# Swapping side chains on a minibinder for a YqaJ recombinase domain protein

The target is a YqaJ viral recombinase domain-containing protein from Macrosiphini, possibly just one domain of it: MNIKRQHQCNEWHLERRKRLTASVFGKLCKMRQTTSREKVIKEMLYGTFSGNVATRYGIAHEDMAKEELEKIIGKKIESAGLFVDANLQFLAASPDGLIDNDSLVEIKCPASAKSFTPEEGILMKKIKSCTIENGQLHLKRNDSYFYQVQGQLHITRKMFCYFCIWTPKGLMYEKIEKDDDFWDKNMKSQLTTFFTEYFLSEVLKDSLILNE

The starting binder has 71 residues: QDFSFKSDDEFKEELIQILIRLILELIIFIKSFIKQQKKNGGDKEEIKKVKKYALEIIEGLLKIIRELLRQ

A model of the two together, with the target as the first chain:
């Protein structure tokens, strides 16, 4: 995947911002038809990375969360780069890590729950993406993080994702399986339509049309 | 057995993927062309012509994709 992306594809000139990345798939697939596509696209193309405290908190704690997850599962988490979908080359993913040959890691460090364990944060509604089912973490299928996970699994062609909620007070994870039916019915067509109907037009304006 | 039951949707999806790939390659080519022409002191009118033709091709490919998605 990474090797194929780097050696076999001449798209290394296309900037990351000009692809749809998995972290936004939930937003794009669930967006109402009345929502301004122009505003969303401009945020994707021109928005600043330093936008809020919650994002910086997550970045600051990701490495610590990876080390704790390694201890719990007894497996090494290898670093991941950018993956580009081999067929739908306008799609990309940056998973937080790789395990074995078949698995991804996606880690969330929610600032809203930093004083609680993940279970406490979920039960107190500080973490709304997940439920606790039979004492186990469960990512809701209608949550944007589920769309991110499935997008990453499809783009990387991996079978499982260790989806992890970390706080300074504890860690929980769910091993989520790739669901091709969910991708085919809820994601592929909507992402393709968004890219071809709206996003690409703005990319072309930025890259090609502004000579006059 | 999969070979015996390929649907029209499967063929249409493959075609859409091919058309999108072609569009992306054209964008990469045009950006490289413009960059090289600016280094070589290329004629602004020639650059405009190449951009116009490339945009017309991309628009045609997008119309085909939109039609395939609506079927």
């Amino acid at each position: 995947m990474n090797i194929k992306r780097q050696h076999q594809c001449n798209e290394w000139h296309l900037e990351r911002r000009k692809r749809l990345t998995a972290s936004v798939f939930g937003k794009l697939c669930k967006m109402r038809q009345t929502t301004s596509r122009e505003k969303v696209i401009k945020e994707m193309l021109y928005g600043t990375f330093s936008g809020n405290v919650a994002t910086r908190y997550g970045i600051a704690h990701e490495d610590m969360a990876k080390e704790e997850l390694e201890k719990i599962i007894g497996k090494k988490i290898e670093s991941a780069g950018l993956f580009v979908d081999a067929n739908l080359q306008f799609l990309a993913a940056s998973p937080d890590g790789l395990i074995d040959n078949d698995s991804l890691v996606e880690i969330k460090c929610p600032a809203s729950a930093k004083s609680f364990t993940p279970e406490e944060g979920i039960l107190m509604k500080k973490i709304k993406s997940c439920t606790i089912e039979n004492g186990q973490l469960h990512l809701k299928r209608n949550d944007s993080y589920f769309y991110q996970v499935q997008g990453q699994l499809h783009i990387t062609r991996k079978m499982f994702c260790y989806f992890c909620i970390w706080t300074p007070k504890g860690l929980m994870y769910e091993k989520i399986e790739k669901d091709d039916d969910f991708w085919d019915k809820n994601m592929k067509s909507q992402l393709t339509t968004f890219f071809t109907e709206y996003f690409l037009s703005e990319v072309l304006k930025d890259s090609l049309i502004l000579n006059e | 057995q999969d070979f015996s039951f390929k649907s029209d949707d499967e063929f249409k999806e493959e075609l859409i993927q091919i058309l999108i790939r072609l569009i992306l390659e054209l964008i990469i080519f045009i950006k490289s062309f413009i960059k090289q022409q600016k280094k070589n002191g290329g004629d602004k009118e020639e650059i405009k012509k190449v951009k116009k033709y490339a945009l017309e091709i991309i628009e045609g490919l997008l119309k085909i994709i939109r039609e395939l998605l609506r079927q």

The site combines target helix residues, including K18, K188, F195, T196, E197, L200 and L204, with a loop spanning N87 to F90 and the tail around N211. At the start, the binder's first helix presents I20, I23, L24 and I27 to this surface, and its second presents L55, I58, L62, I65 and R66.

All structures and outcomes here are computed rather than measured, so real binding may differ. Each design is made from, and compared with, the best so far, called the incumbent.

## Design 1

What do Q17E, I28T and E67A do to binding? They are predicted to strengthen it, and this design becomes the incumbent.

On the first helix, I28 rests against target H13, whereas the smaller, polar T28 hydrogen-bonds to target K18. E17 keeps the glutamine's contact with target L88 but leaves N87. Position 67, on the second helix, has no steady contact in either form. A hydroxyl beside a lysine is a plausible gain, but the three swaps arrive together and share the credit.

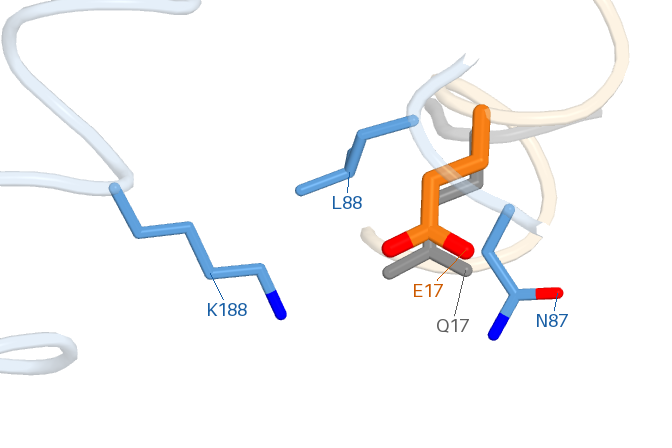
Q17E is shown near target N87, L88 and K188, with the old side chain gray, the new one orange and the target's residues blue. These views use one predicted model apiece and draw its polar contacts as dashes; some don't hold up in repeat predictions, and the text doesn't count them.

## Design 2

Would the K38R variant be preferred over the incumbent? No, neither is predicted to bind better, so K38 stays.

The lysine, late in the first helix, only grazes target N211, and the arginine only grazes target E212. Exchanging one long positive side chain for another at the rim appears to matter little.

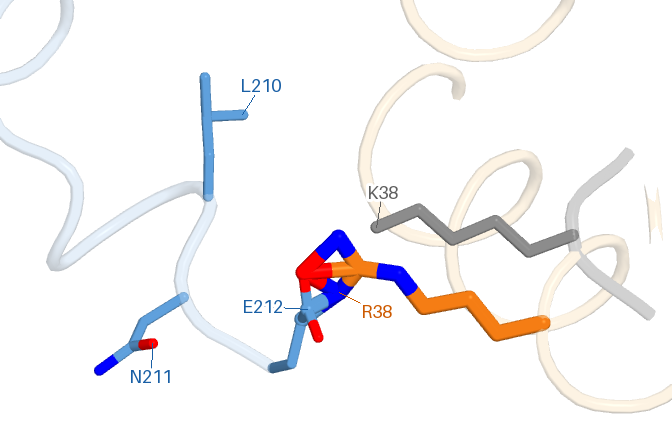
K38R is shown beside target L210, N211 and E212.

## Design 3

True or false: the L62H variant would outperform the incumbent? True, it is predicted to bind better, and H62 is carried forward.

On the second helix, L62 lies against target L200. Histidine keeps that contact, adds target S201 and hydrogen-bonds to the backbone of target T196. Binder R66 gives up its own bond to that backbone and its salt bridge with target E197, while binder L24, I34 and L69 gain contacts. The likely lesson is that this spot suits a side chain able both to pack and to satisfy a polar backbone group.

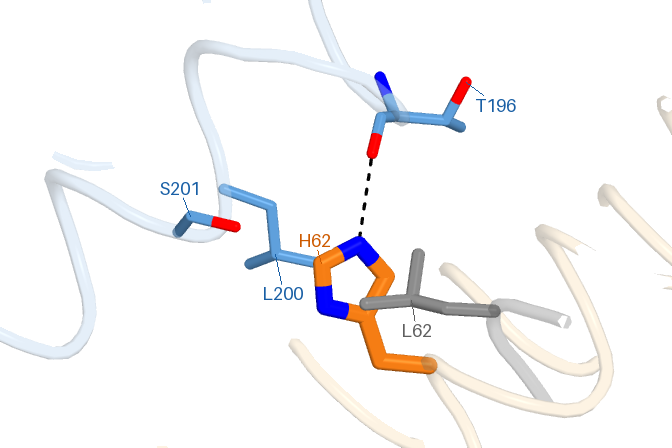
L62H is shown with target T196, L200 and S201.

## Design 4

Is binding lost with E13Q and L24K? Yes, predicted binding declines sharply, and the incumbent stands.

In the incumbent, E13 forms a salt bridge with target K188, and L24 nestles against target K18, Q89 and F90. The variant cannot be placed reliably on the target, so its contacts are unknown. Putting a positive charge between an aromatic ring and another lysine is probably costly, though removing the charge at binder position 13 may also contribute.

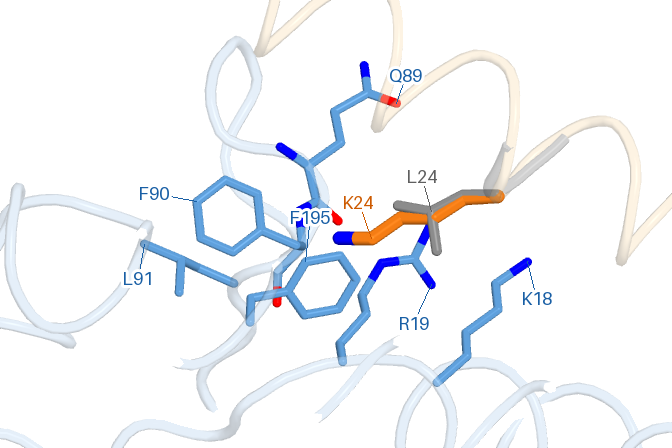
L24K is shown with the variant laid onto the earlier design's pose, near target K18, Q89, F90 and F195.

## Design 5

What do I20V and R21K do to binding? They weaken it in the prediction, and neither is kept.

I20 touches target F90, F195 and T196, while the shorter valine reaches only the two rings. Position 21 meets target Q89 as either arginine or lysine. Elsewhere, binder I34 leaves target E212, and binder L69 moves from target T196 to E197. Thinner packing may be responsible, but neither swap can be blamed alone.

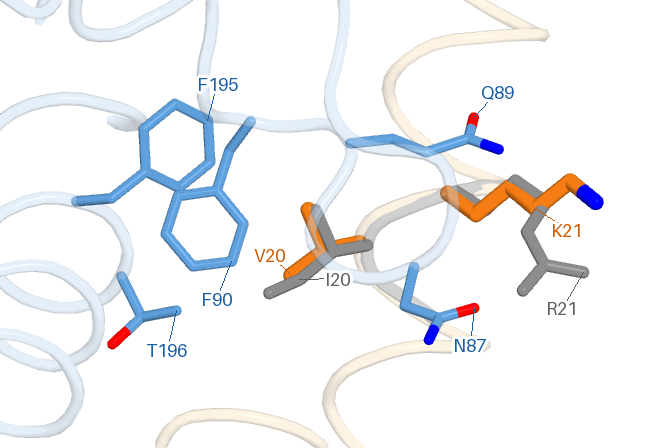
I20V and R21K are shown with target Q89, F90, F195 and T196.

## Design 6

Would the variant with K31E and I65L be preferred over the incumbent? Yes, it is expected to bind better, and it takes over.

K31 lies against target L14. Glutamate instead forms a salt bridge with target K18, although it also approaches the like charge of target E15. Binder L24 and T28 lose their hydrogen bonds to that lysine, and binder I27 now leans on it. Position 65 touches target T196 before and after. Removing a positive charge near the target lysine may help, as may leucine's different shape, and the two effects are not separated.

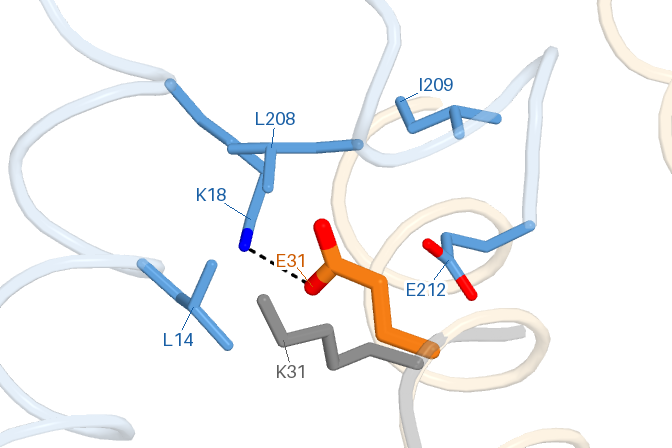
K31E is shown among target L14, K18, L208, I209 and E212.

## Design 7

True or false: the variant with I20K, L24V and E31Q would outperform the incumbent? False, it is predicted to underperform by a wide margin and is dropped.

The binder shifts on the target. Where I20 sits against target F90 and F195, K20 turns to target T193, T196 and E197, forming a salt bridge with the last. V24 retains target F90 but loses K18 and Q89. Q31 trades the bridge with target K18 for contacts with Q89 and I209, and binder E13, E17 and R21 lose their partners. The new polar bonds apparently cannot make up for the disturbed hydrophobic centre, though all three swaps may play a part.

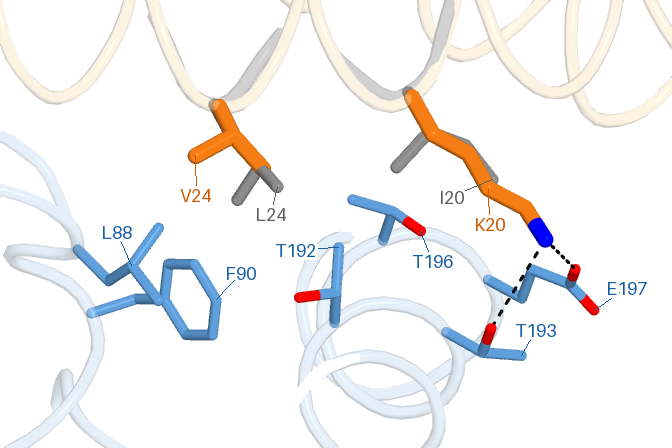
L24V and I20K are shown with the old binder laid onto the new pose, near target F90, T193, T196 and E197.

## Design 8

Is binding lost with Q37I? No, predicted binding is preserved, but without a gain the incumbent stays.

Neither side chain at this first-helix position holds a steady contact with the target. Some contacts with the target's tail rearrange, with binder K51 moving from target L210 to L208, to no evident net effect.

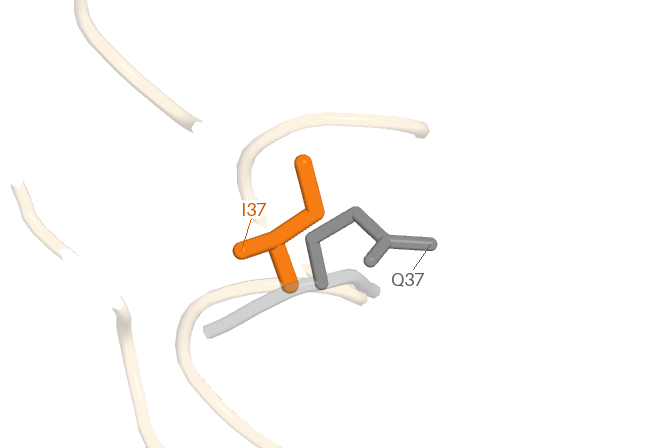
Q37I is shown with no target residue close enough to be drawn.

## Design 9

What does I20L do to binding? It weakens computed binding, so I20 remains.

Both isomers touch target F90 and F195. The differences appear farther along the helix: binder L24 and I27 lose their packing against target K18, and binder T28 switches its hydrogen bond from target E15 to K18. Leucine branches one carbon farther from the backbone than isoleucine, which may seat the helix differently. Hydrophobicity alone seems insufficient here.

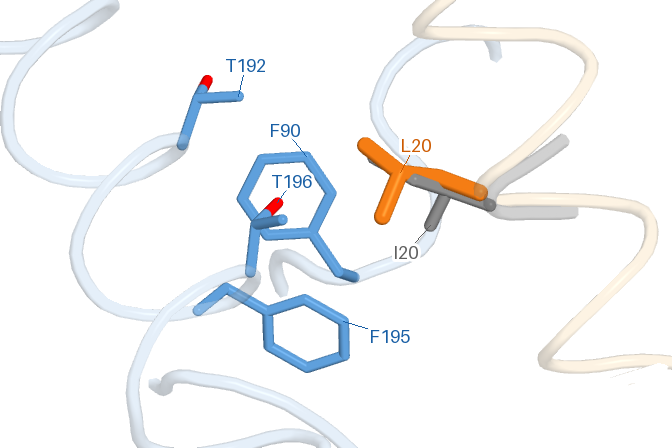
I20L is shown with target F90, T192, F195 and T196.

## Design 10

Would the variant with E17V, L24I and R70L be preferred over the incumbent? No, the incumbent is predicted to bind far better and is retained.

Position 17 moves from target L88 to N87. I24 keeps target F90 and gains F195, but loses the leucine's contacts with target K18 and Q89. At the end of the second helix, R70 forms a salt bridge with target E197, whereas L70 finds no lasting partner. The lost charge pair and the altered shape at position 24 are both plausible causes.

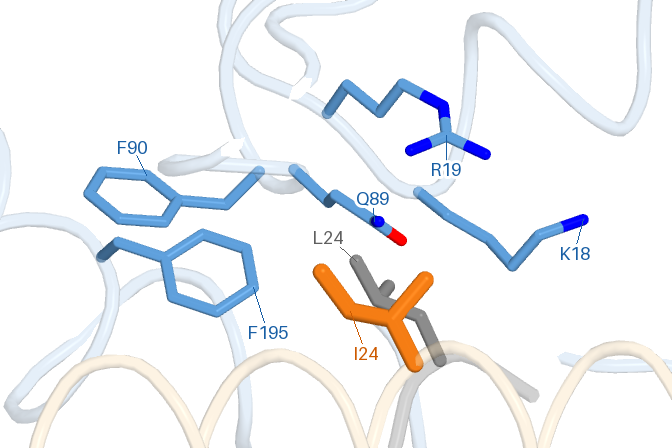
L24I is shown with target K18, Q89, F90 and F195.

## Design 11

True or false: the E31V variant would outperform the incumbent? False, the two are predicted to tie, and E31 stays.

Valine gives up the salt bridge with target K18, but it also escapes the like charge of target E15 and packs against target L14 and I209. These changes may offset one another. The salt bridge therefore looks replaceable, a reason not to credit it alone for the gain in design 6.

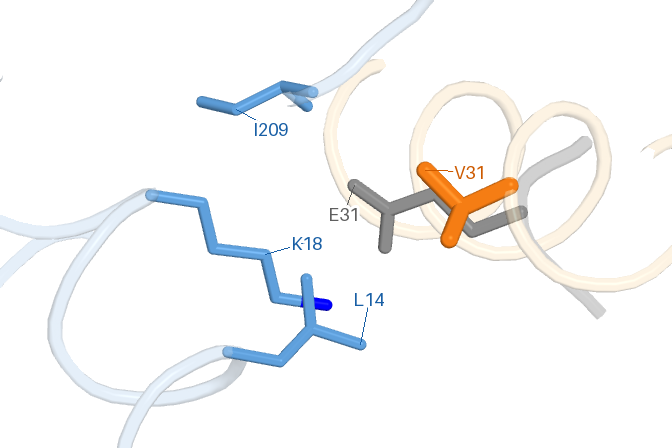
E31V is shown with target L14, K18 and I209.

## Design 12

Is binding lost with L69V? No, predicted binding improves, and this design becomes the incumbent.

Near the end of the second helix, L69 touches target T192 and T196, while valine touches only T196. Elsewhere, binder E31 is no longer close to target E15, and binder K51 lets go of target L210. A compact side chain may fit more easily, but the contacts do not clearly explain the gain.

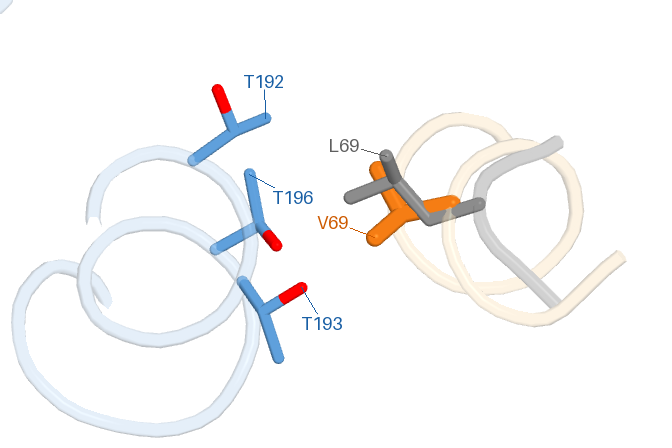
L69V is shown with target T192, T193 and T196.

## Design 13

What does E14K do to binding? Nothing notable: modelled binding holds steady, and the swap is not kept.

Binder position 14, on the first helix, has no stable target contact with either charge, which probably explains the tolerance. The salt bridge between binder R66 and target E197 disappears without an apparent cost.

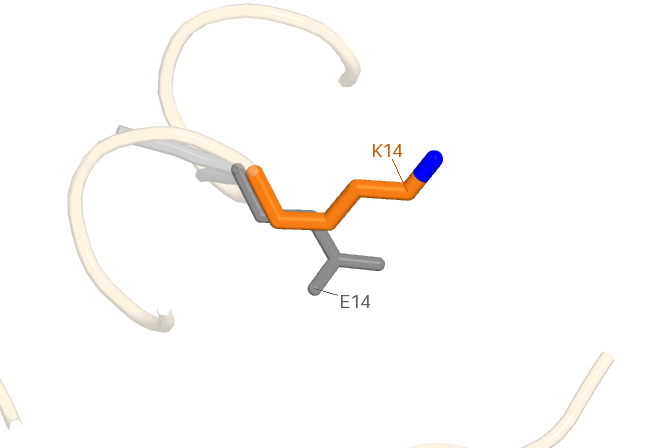
E14K is shown with no target residue near enough to be drawn.

## Design 14

Would the variant with R21K, K38R and K49R be preferred over the incumbent? No, neither is expected to bind better, so the incumbent remains.

All three swaps preserve positive charge. Position 21 still meets target Q89, and position 49 has no steady contact either way. R38 loses the lysine's hydrogen bond to the backbone of target E212, which suggests that this bond at the chain's end is worth little.

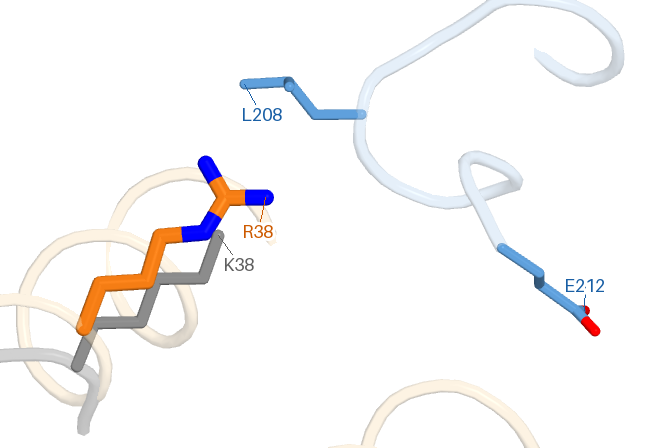
K38R is shown with target L208 and E212.

## Design 15

True or false: R21K alone would outperform the incumbent? False, the prediction is a tie, and R21 stays.

Lysine lies against target Q89 as arginine does, and binder K51 picks up target I209. Either long side chain seems able to supply the packing at the loop.

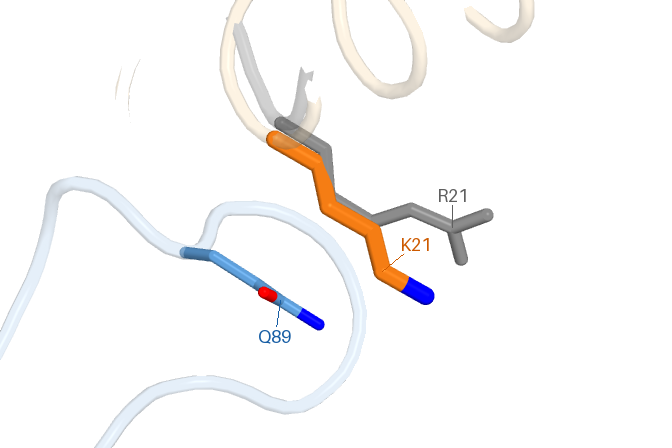
R21K is shown beside target Q89.

## Design 16

Is binding lost with I20V alone? No, it is predicted to be preserved, and the incumbent keeps its place.

Valine retains the contacts with target F90 and F195. Like isoleucine, and unlike leucine, it branches at the beta carbon, which may be the shape this position needs. I20V and R21K are each tolerated singly, so their joint setback in design 5 may reflect either the combination or the earlier incumbent.

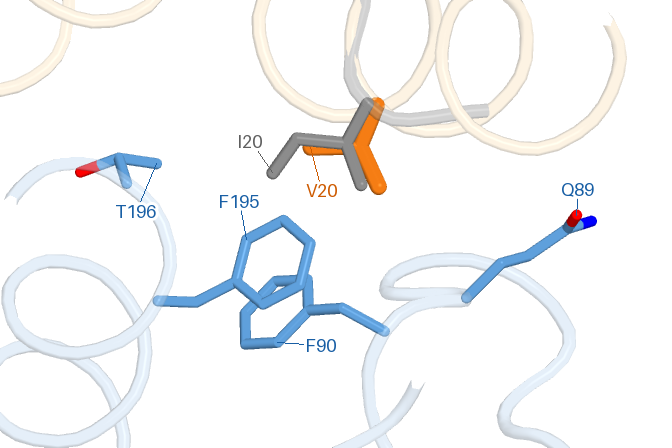
I20V is shown with target Q89, F90, F195 and T196.

## What this target wants

The best overall is design 12, which carries Q17E, I28T, K31E, L62H, I65L, E67A and L69V. Its interface is modelled with confidence, and it is predicted to bind far better than the start.

Its sequence is: QDFSFKSDDEFKEELIEILIRLILELITFIESFIKQQKKNGGDKEEIKKVKKYALEIIEGLHKILRALVRQ

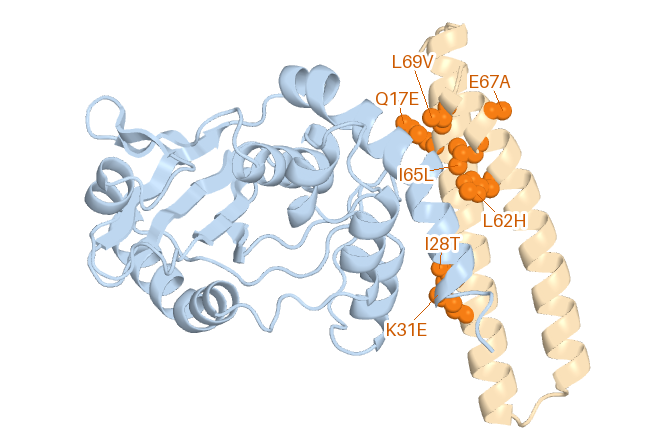
The whole final complex is shown with the target pale blue, the binder pale orange and the side chains that differ from the start as orange spheres.

The predictions favor a hydrophobic centre of a particular shape. Binder position 20 does best with isoleucine or valine against target F90 and F195. Leucine is the safest choice at position 24, beside target F90: every design replacing it fares far worse, though always with other swaps present. Binder I23, I27 and I58 extend the packing over target L200 and L204, but no alternatives are tested.

Around target T196, the predictions favor histidine at binder position 62 for packing plus a backbone hydrogen bond, and valine over leucine at 69, with L65 alongside. Binder R66 and R70 pair with target E197, although the R66 bridge seems dispensable. Near target K18, glutamate and valine serve about equally at binder position 31.

The changes to avoid, on these predictions, are lysine in the hydrophobic centre, leucine at position 20 and possibly the loss of the positive charge at 70. The swaps tried at binder positions 14, 37, 38 and 49, on the rim or away from the target, offer no predicted gain.